The target was a DUF2716 domain-containing protein from Streptomycetaceae: MGEPRRPEESPLFAPFAELVRVAHAEPLLRQLYPWTGMWELHFSRCTEIRHTWDIPYIGTLGDGRYCVEGPCRTSPRIAETDNAQAAVTIVIDHLPPHCGPAFIGNAEELAAYERAQDSR

The starting antibody Fv, numbered sequentially along its heavy (H:) and light (L:) chains, was: VH: QVQLVQSGAEVKKPGSSVKVSCKASGYTFSIHDISWVRQAPGQGLEWMGRIIFRFDAANYAQKFQGRVTITADKSTSTAYMELSSLRSEDTAVYYCAREPNYDEDGDYDEYWGQGTTVTVSS VL: QSVLTQPPSASGTPGQRVTISCSGSSSNFRSGFLNWYQQLPGTAPKLLIYDIIMRARGVPDRFSGSKSGTSASLAISGLQSEDEADYYCAALDRSIKSWVFGGGIKLTVL

The two are predicted to dock like this:
Amino acid sequence: MGEPRRPEESPLFAPFAELVRVAHAEPLLRQLYPWTGMWELHFSRCTEIRHTWDIPYIGTLGDGRYCVEGPCRTSPRIAETDNAQAAVTIVIDHLPPHCGPAFIGNAEELAAYERAQDSR
Amino acid sequence: QVQLVQSGAEVKKPGSSVKVSCKASGYTFSIHDISWVRQAPGQGLEWMGRIIFRFDAANYAQKFQGRVTITADKSTSTAYMELSSLRSEDTAVYYCAREPNYDEDGDYDEYWGQGTTVTVSS
Amino acid sequence: QSVLTQPPSASGTPGQRVTISCSGSSSNFRSGFLNWYQQLPGTAPKLLIYDIIMRARGVPDRFSGSKSGTSASLAISGLQSEDEADYYCAALDRSIKSWVFGGGIKLTVL
């Protein structure tokens, strides 16, 4: 009779945990709304769904390697890296202009806010 | 407790479309993405695509791009897969499957619907 | 044509250990998303193994998964008559953003 396994027992956990640790060390990323799924680390410029999808995300490739994808799923792969820091650096280099703390609201509300700021 | 119940079998003519439904219960519908997989008679499994609830968008396998549309209705907790321009080789059992979600509720189980047989008769 | 390659059949007797194989390209396997499914006749597939080695809920520990390079294996120890089924491997290929399946292998328990 088998027992259910915990996420940290997955061979995919340790590379992903390292990625999260490295990303957390970056102030520019800590201010954003992070989310994960399928061992990918994503960042949103807003807190509520629908989230923004204008920042590249990082997935694990195994053997301590990572891919930088996006910003959306149809975009070509940006890079493959040998470590988490290199991947995080690429994400930082691709942040939208004037990327600030995550906006409390959804992507449509953020867009409206940004338009109002530009028309000042 | 988690349950995915699919619509009944369909017989279709070539050139028509089919829309299969997948009604979910026993969990919060919008936090687990839904995949669609088909299996032709005597053959293996084939991934068609998925709905990504966070973006209200779908991701399709290249083979089905342009013919398949995957959607969902949060108010009825129902996912849909529509396949157009049907051919005899589209005869298959079509399954929906609920994906795990590490992030929201820690539910790593994958659940499958019972399957919907679609027959495309010439 | 399935993307991943599996032999069409395998057999064993009760109590034996059998190994079911799956192979593909480097692109198919590099993500580490590698699943095994059991399918009994007339039923939906059931997830046995995910993330190469992780047993799904309720799956006995006589089922185990492994991977080496572009080859993956499902081992079944203490083979039982109810293990007679079709077995599929599946992998997530991040380069095409799609799951790909093997053609399946019919396991007969004699």

All structures and outcomes here were predicted by computation, and none was measured.

## Step 1: H:F53 and H:F55

The CDR-H2 mutations H:F53→L and H:F55→Q together ranked far higher than the start. H:Q55 kept the phenylalanine's contacts with target W35 and W53, and its amide added a hydrogen bond to target R73. H:F53 had lacked a steady partner, and H:L53 only grazed target I49. Nearby, H:R54 gained packing against target I49 and a backbone hydrogen bond with target H51. Neither mutation could be credited alone, and both entered the parent sequence.

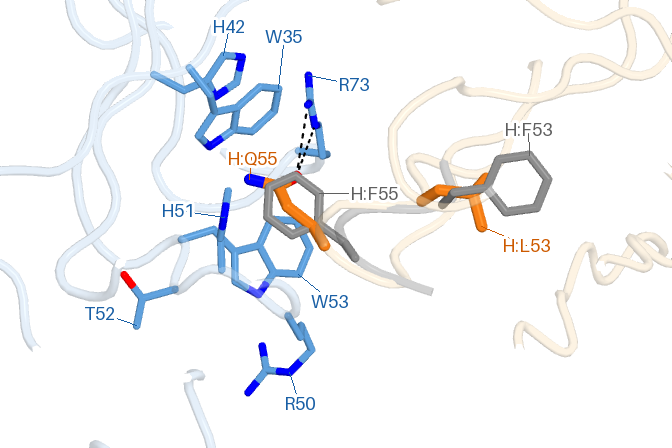
H:F55→Q and H:F53→L, with old side chains gray, new ones orange, and target residues including W35, W53 and R73 blue. Dashes in these pictures mark polar contacts in a single prediction; only those that persist from model to model count as bonds in the text.

## Step 2: L:R30

L:R30→E, in CDR-L1, ranked about level with the parent sequence and was not kept. The arginine had formed a salt bridge with target E80 while lying near the like charges of R65 and R77. Glutamate paired with those arginines instead and also contacted target L61 and the G62 backbone. This mixed patch apparently accommodated either charge.

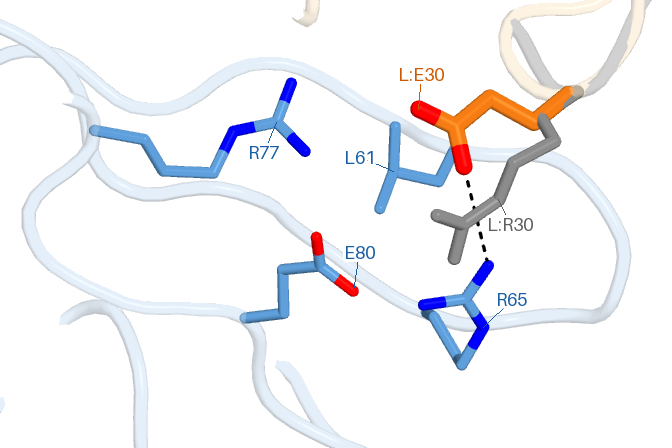
L:R30→E beside target L61, R65, R77 and E80.

## Step 3: H:R54 and L:W99

With H:R54→Y in CDR-H2 and L:W99→F in CDR-L3, the Fv was predicted to bind far worse. Tyrosine still lay against target W35, I49 and H51, but traded the backbone hydrogen bond with H51 for a bond to Y33. The smaller L:F99 still met target M38. Hydrogen bonds to target R73 and W39 disappeared elsewhere, suggesting a wider disturbance that either mutation could have caused.

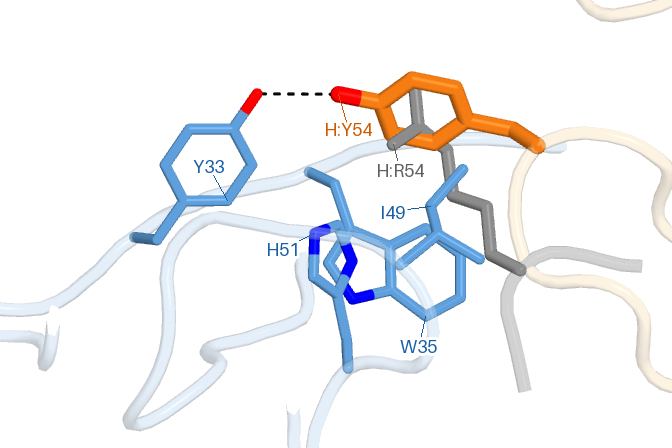
H:R54→Y among target Y33, W35, I49 and H51.

## Step 4: H:A57 and L:L92

Combining H:A57→I in CDR-H2 with L:L92→I in CDR-L3 ranked lower than the parent sequence. H:I57 touched target W53 as alanine had, while L:I92 gave up the leucine's faint contact with target M38. H:R54 lost its hold on target I49 and H51. Added bulk may have shifted CDR-H2, although the two mutations were not separated.

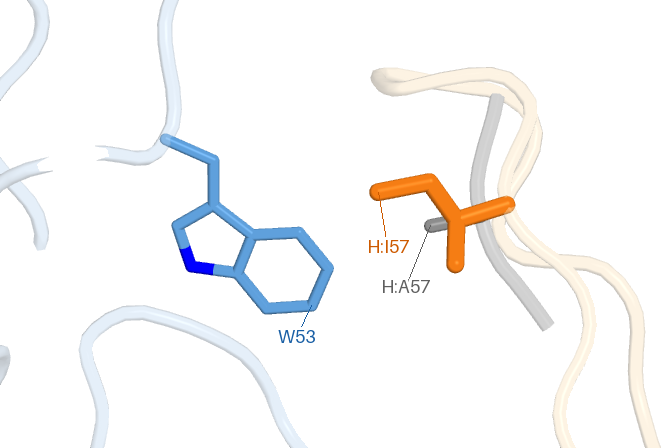
H:A57→I next to target W53.

## Step 5: L:M54 and L:R57

Far worse binding was predicted for the CDR-L2 pair L:M54→H and L:R57→Y. The flexible methionine had lain along target R5, E9 and S10, whereas histidine covered E9 through P11 and bonded to the E9 backbone. L:Y57 met target G2 in place of a glancing contact with P4. Hydrogen bonds to target T36 and R73 were lost, so the new contacts may have cost fit elsewhere.

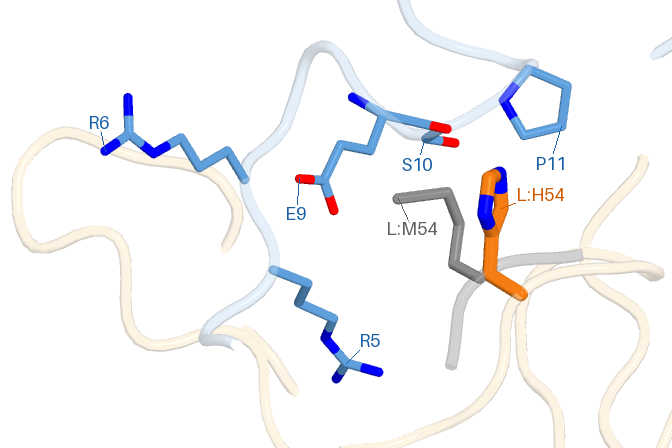
L:M54→H alongside target R5, E9, S10 and P11.

## Step 6: H:I52

The single CDR-H2 mutation H:I52→L ranked far lower. Both isomers rested against target R73, but with leucine, H:R54 no longer packed against target H51 and H:Q55 lost its bond to R73. Isoleucine branches closer to the backbone, and that shape probably helped seat the loop.

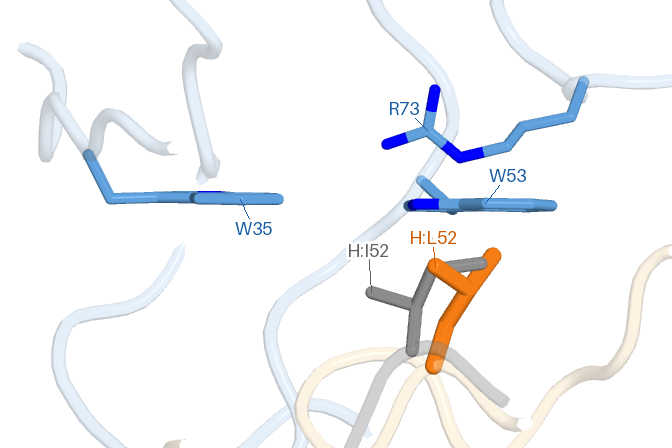
H:I52→L with target W35, W53 and R73.

## Step 7: L:R30

L:R30→G, in CDR-L1, was predicted to bind far worse. Glycine made a backbone hydrogen bond with target G62 but forfeited the salt bridge to E80, and other binder residues lost contacts with target L12, I49 and R73. Since glutamate had been tolerated, the position seemed to need a side chain that reached the charged patch, or a backbone less flexible than glycine's.

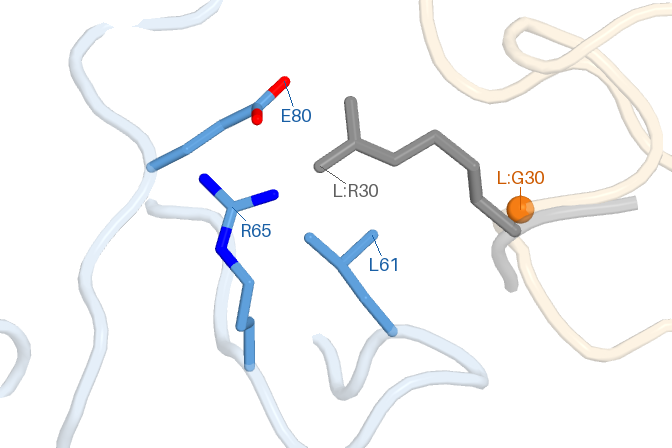
L:R30→G near target L61, R65 and E80.

## Step 8: H:Q55

Predicted binding was essentially unchanged by H:Q55→S in CDR-H2, and the parent sequence kept glutamine. The shorter serine retained contact with target W53 but lost W35 and the hydrogen bond to R73. New packing by H:I52 and H:N59 may have compensated. Loss of that bond alone was therefore unlikely to explain the earlier declines.

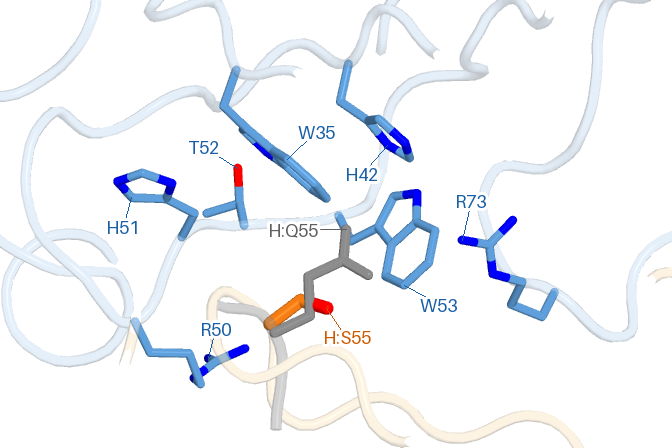
H:Q55→S amid target residues including W35, W53 and R73.

## Step 9: H:D103

In CDR-H3, H:D103→N ranked about the same and was not carried forward. Aspartate had hydrogen-bonded to both the backbone and side chain of target T36, while the similarly sized asparagine simply lay against it. Neither the charge nor those bonds appeared essential.

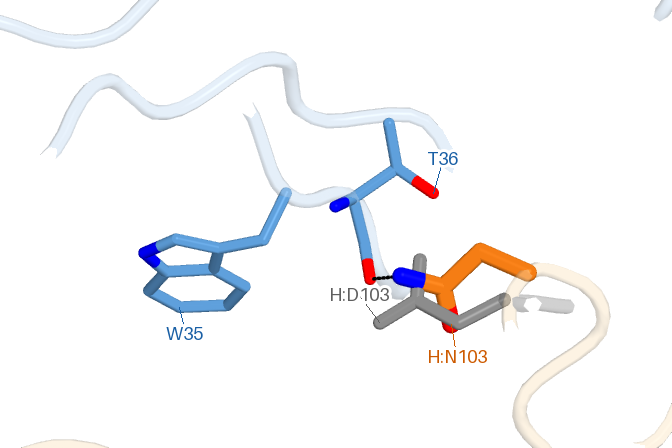
H:D103→N beside target W35 and T36.

## Step 10: H:N59 and L:R94

The variant carrying H:N59→Y in CDR-H2 and L:R94→F in CDR-L3 ranked far lower, and could not be placed reliably on the target. In the parent sequence, H:N59 had only brushed target R73, whereas L:R94 had formed a salt bridge with target E40 and bonded to the M38 and T60 backbones. A phenyl ring could supply none of these polar links, a plausible cause, though the tyrosine may have contributed.

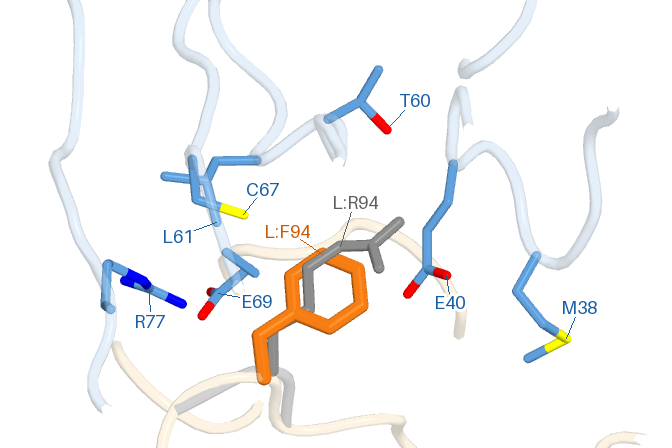
L:R94→F laid onto the parent sequence's pose, with target residues including M38, E40 and T60.

## Step 11: L:F33 and L:D51

L:F33→Y in CDR-L1 with L:D51→F in CDR-L2 was predicted to bind far worse. The modelled complex was too uncertain to assign new contacts. Previously, L:F33 had nestled against target L12, M38 and W39, and L:D51 had hydrogen-bonded to target S10 and W39. Removing the carboxylate while enlarging both side chains may have broken those bonds and crowded the site.

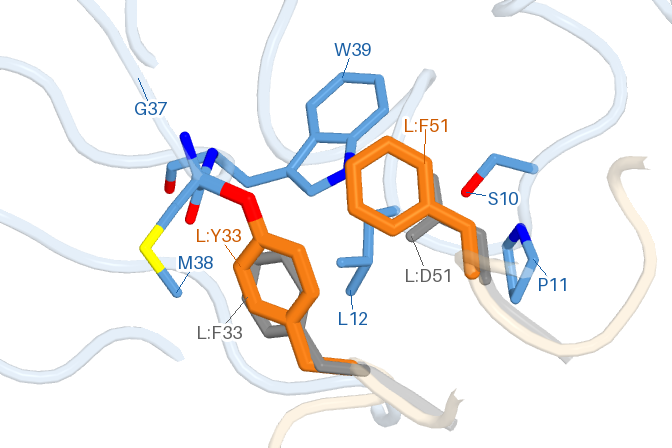
L:F33→Y and L:D51→F with target S10, L12, M38 and W39.

## Step 12: L:L92

With L:L92→Y in CDR-L3, the Fv was predicted to bind better and became the parent sequence. Leucine had scarcely reached target M38, but tyrosine settled against it, probably aided by the favorable pairing of aromatic rings with methionine. L:R94 added a hydrogen bond to the target W39 backbone, while L:K97 gained packing against target E69 and lost its bond to the R73 backbone.

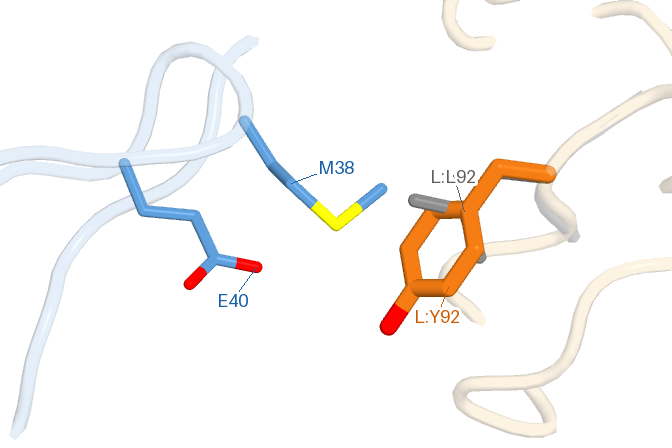
L:L92→Y next to target M38 and E40.

## Step 13: L:F33

L:F33→I, in CDR-L1, ranked higher and joined the parent sequence. Isoleucine kept the contacts with target M38 and W39 but let go of L12. Meanwhile, L:D51 gained packing against target W39, and L:R94 against target C67. A smaller hydrophobic side chain may have let the surrounding loops sit closer.

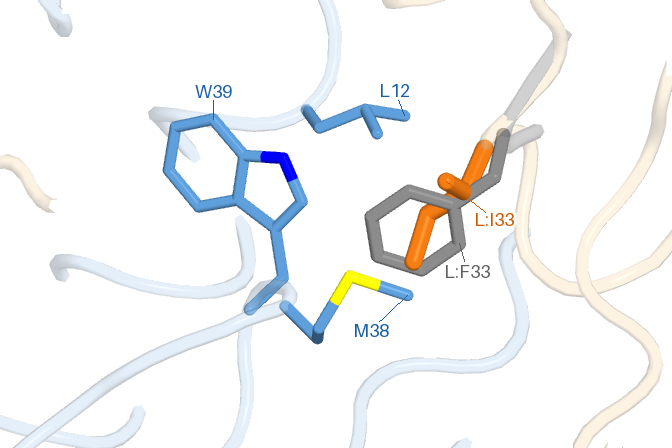
L:F33→I among target L12, M38 and W39.

## Step 14: H:S30

The ranking hardly moved with H:S30→D in CDR-H1, so serine stayed. Both residues touched target I49, whose hydrocarbon side chain presumably had little to offer an added charge.

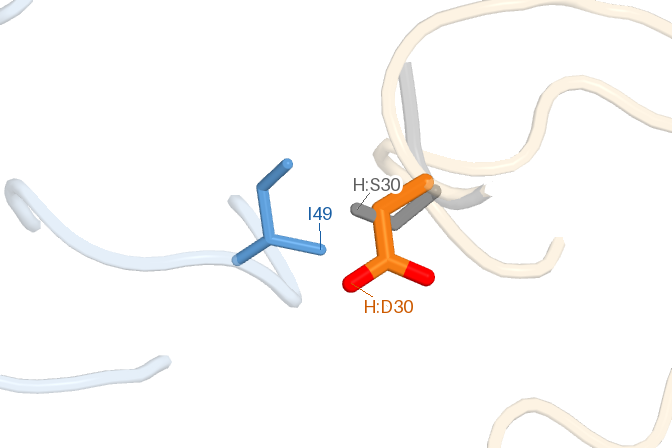
H:S30→D beside target I49.

## Step 15: L:S31

L:S31→R, in CDR-L1, ranked far lower than the parent sequence. Serine had only skimmed target L12, T60 and L61. Arginine lay against L61 and formed a salt bridge with target E80, but also approached the positive R65 and R77. L:R30 lost its place beside target L61, R65 and R77, suggesting that the adjacent binder arginines competed for one site.

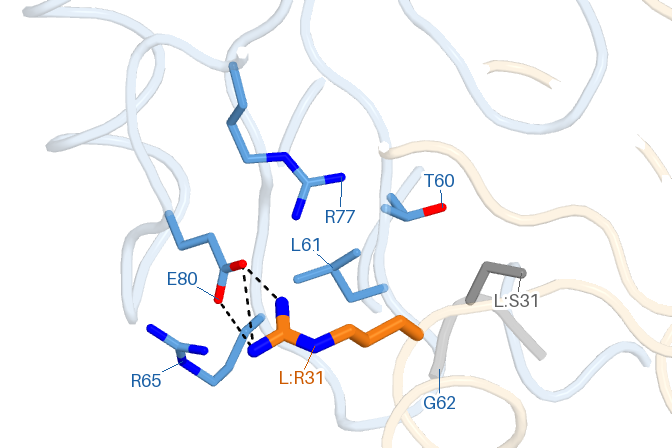
L:S31→R near target L61, R65, R77 and E80.

## What the predictions favored

The best design carried H:F53→L, H:F55→Q, L:L92→Y and L:F33→I, and was predicted to bind far better than the start: VH: QVQLVQSGAEVKKPGSSVKVSCKASGYTFSIHDISWVRQAPGQGLEWMGRIILRQDAANYAQKFQGRVTITADKSTSTAYMELSSLRSEDTAVYYCAREPNYDEDGDYDEYWGQGTTVTVSS VL: QSVLTQPPSASGTPGQRVTISCSGSSSNFRSGILNWYQQLPGTAPKLLIYDIIMRARGVPDRFSGSKSGTSASLAISGLQSEDEADYYCAAYDRSIKSWVFGGGIKLTVL

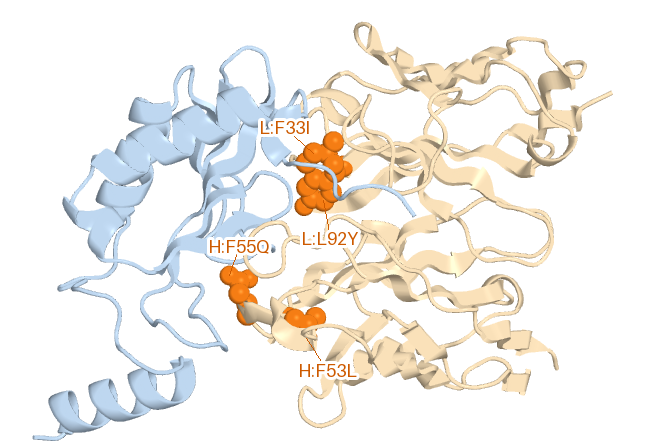
The whole final complex, with the target pale blue, the binder pale orange and side chains that differ from the start as orange spheres.

The predictions favored well-fitted hydrophobic packing around target M38 and W39, with an aromatic ring at L:92 and a compact aliphatic side chain at L:33. Polar partners flanked this patch: L:R94 for target E40 and nearby backbone, and L:D51 for target S10 and W39. These seemed worth preserving, as did L:M54, L:W99 and H:R54, although each was changed only alongside another mutation.

Around target W35, W53 and R73, the preference was for isoleucine at H:52, with polar glutamine or serine both acceptable at H:55. L:30 took a long side chain of either charge, while H:30 and H:103 tolerated small polar substitutions. The predictions argued against glycine at L:30, a second arginine at L:31, leucine at H:52 and, less certainly, aromatic rings in place of the charged L:D51 and L:R94.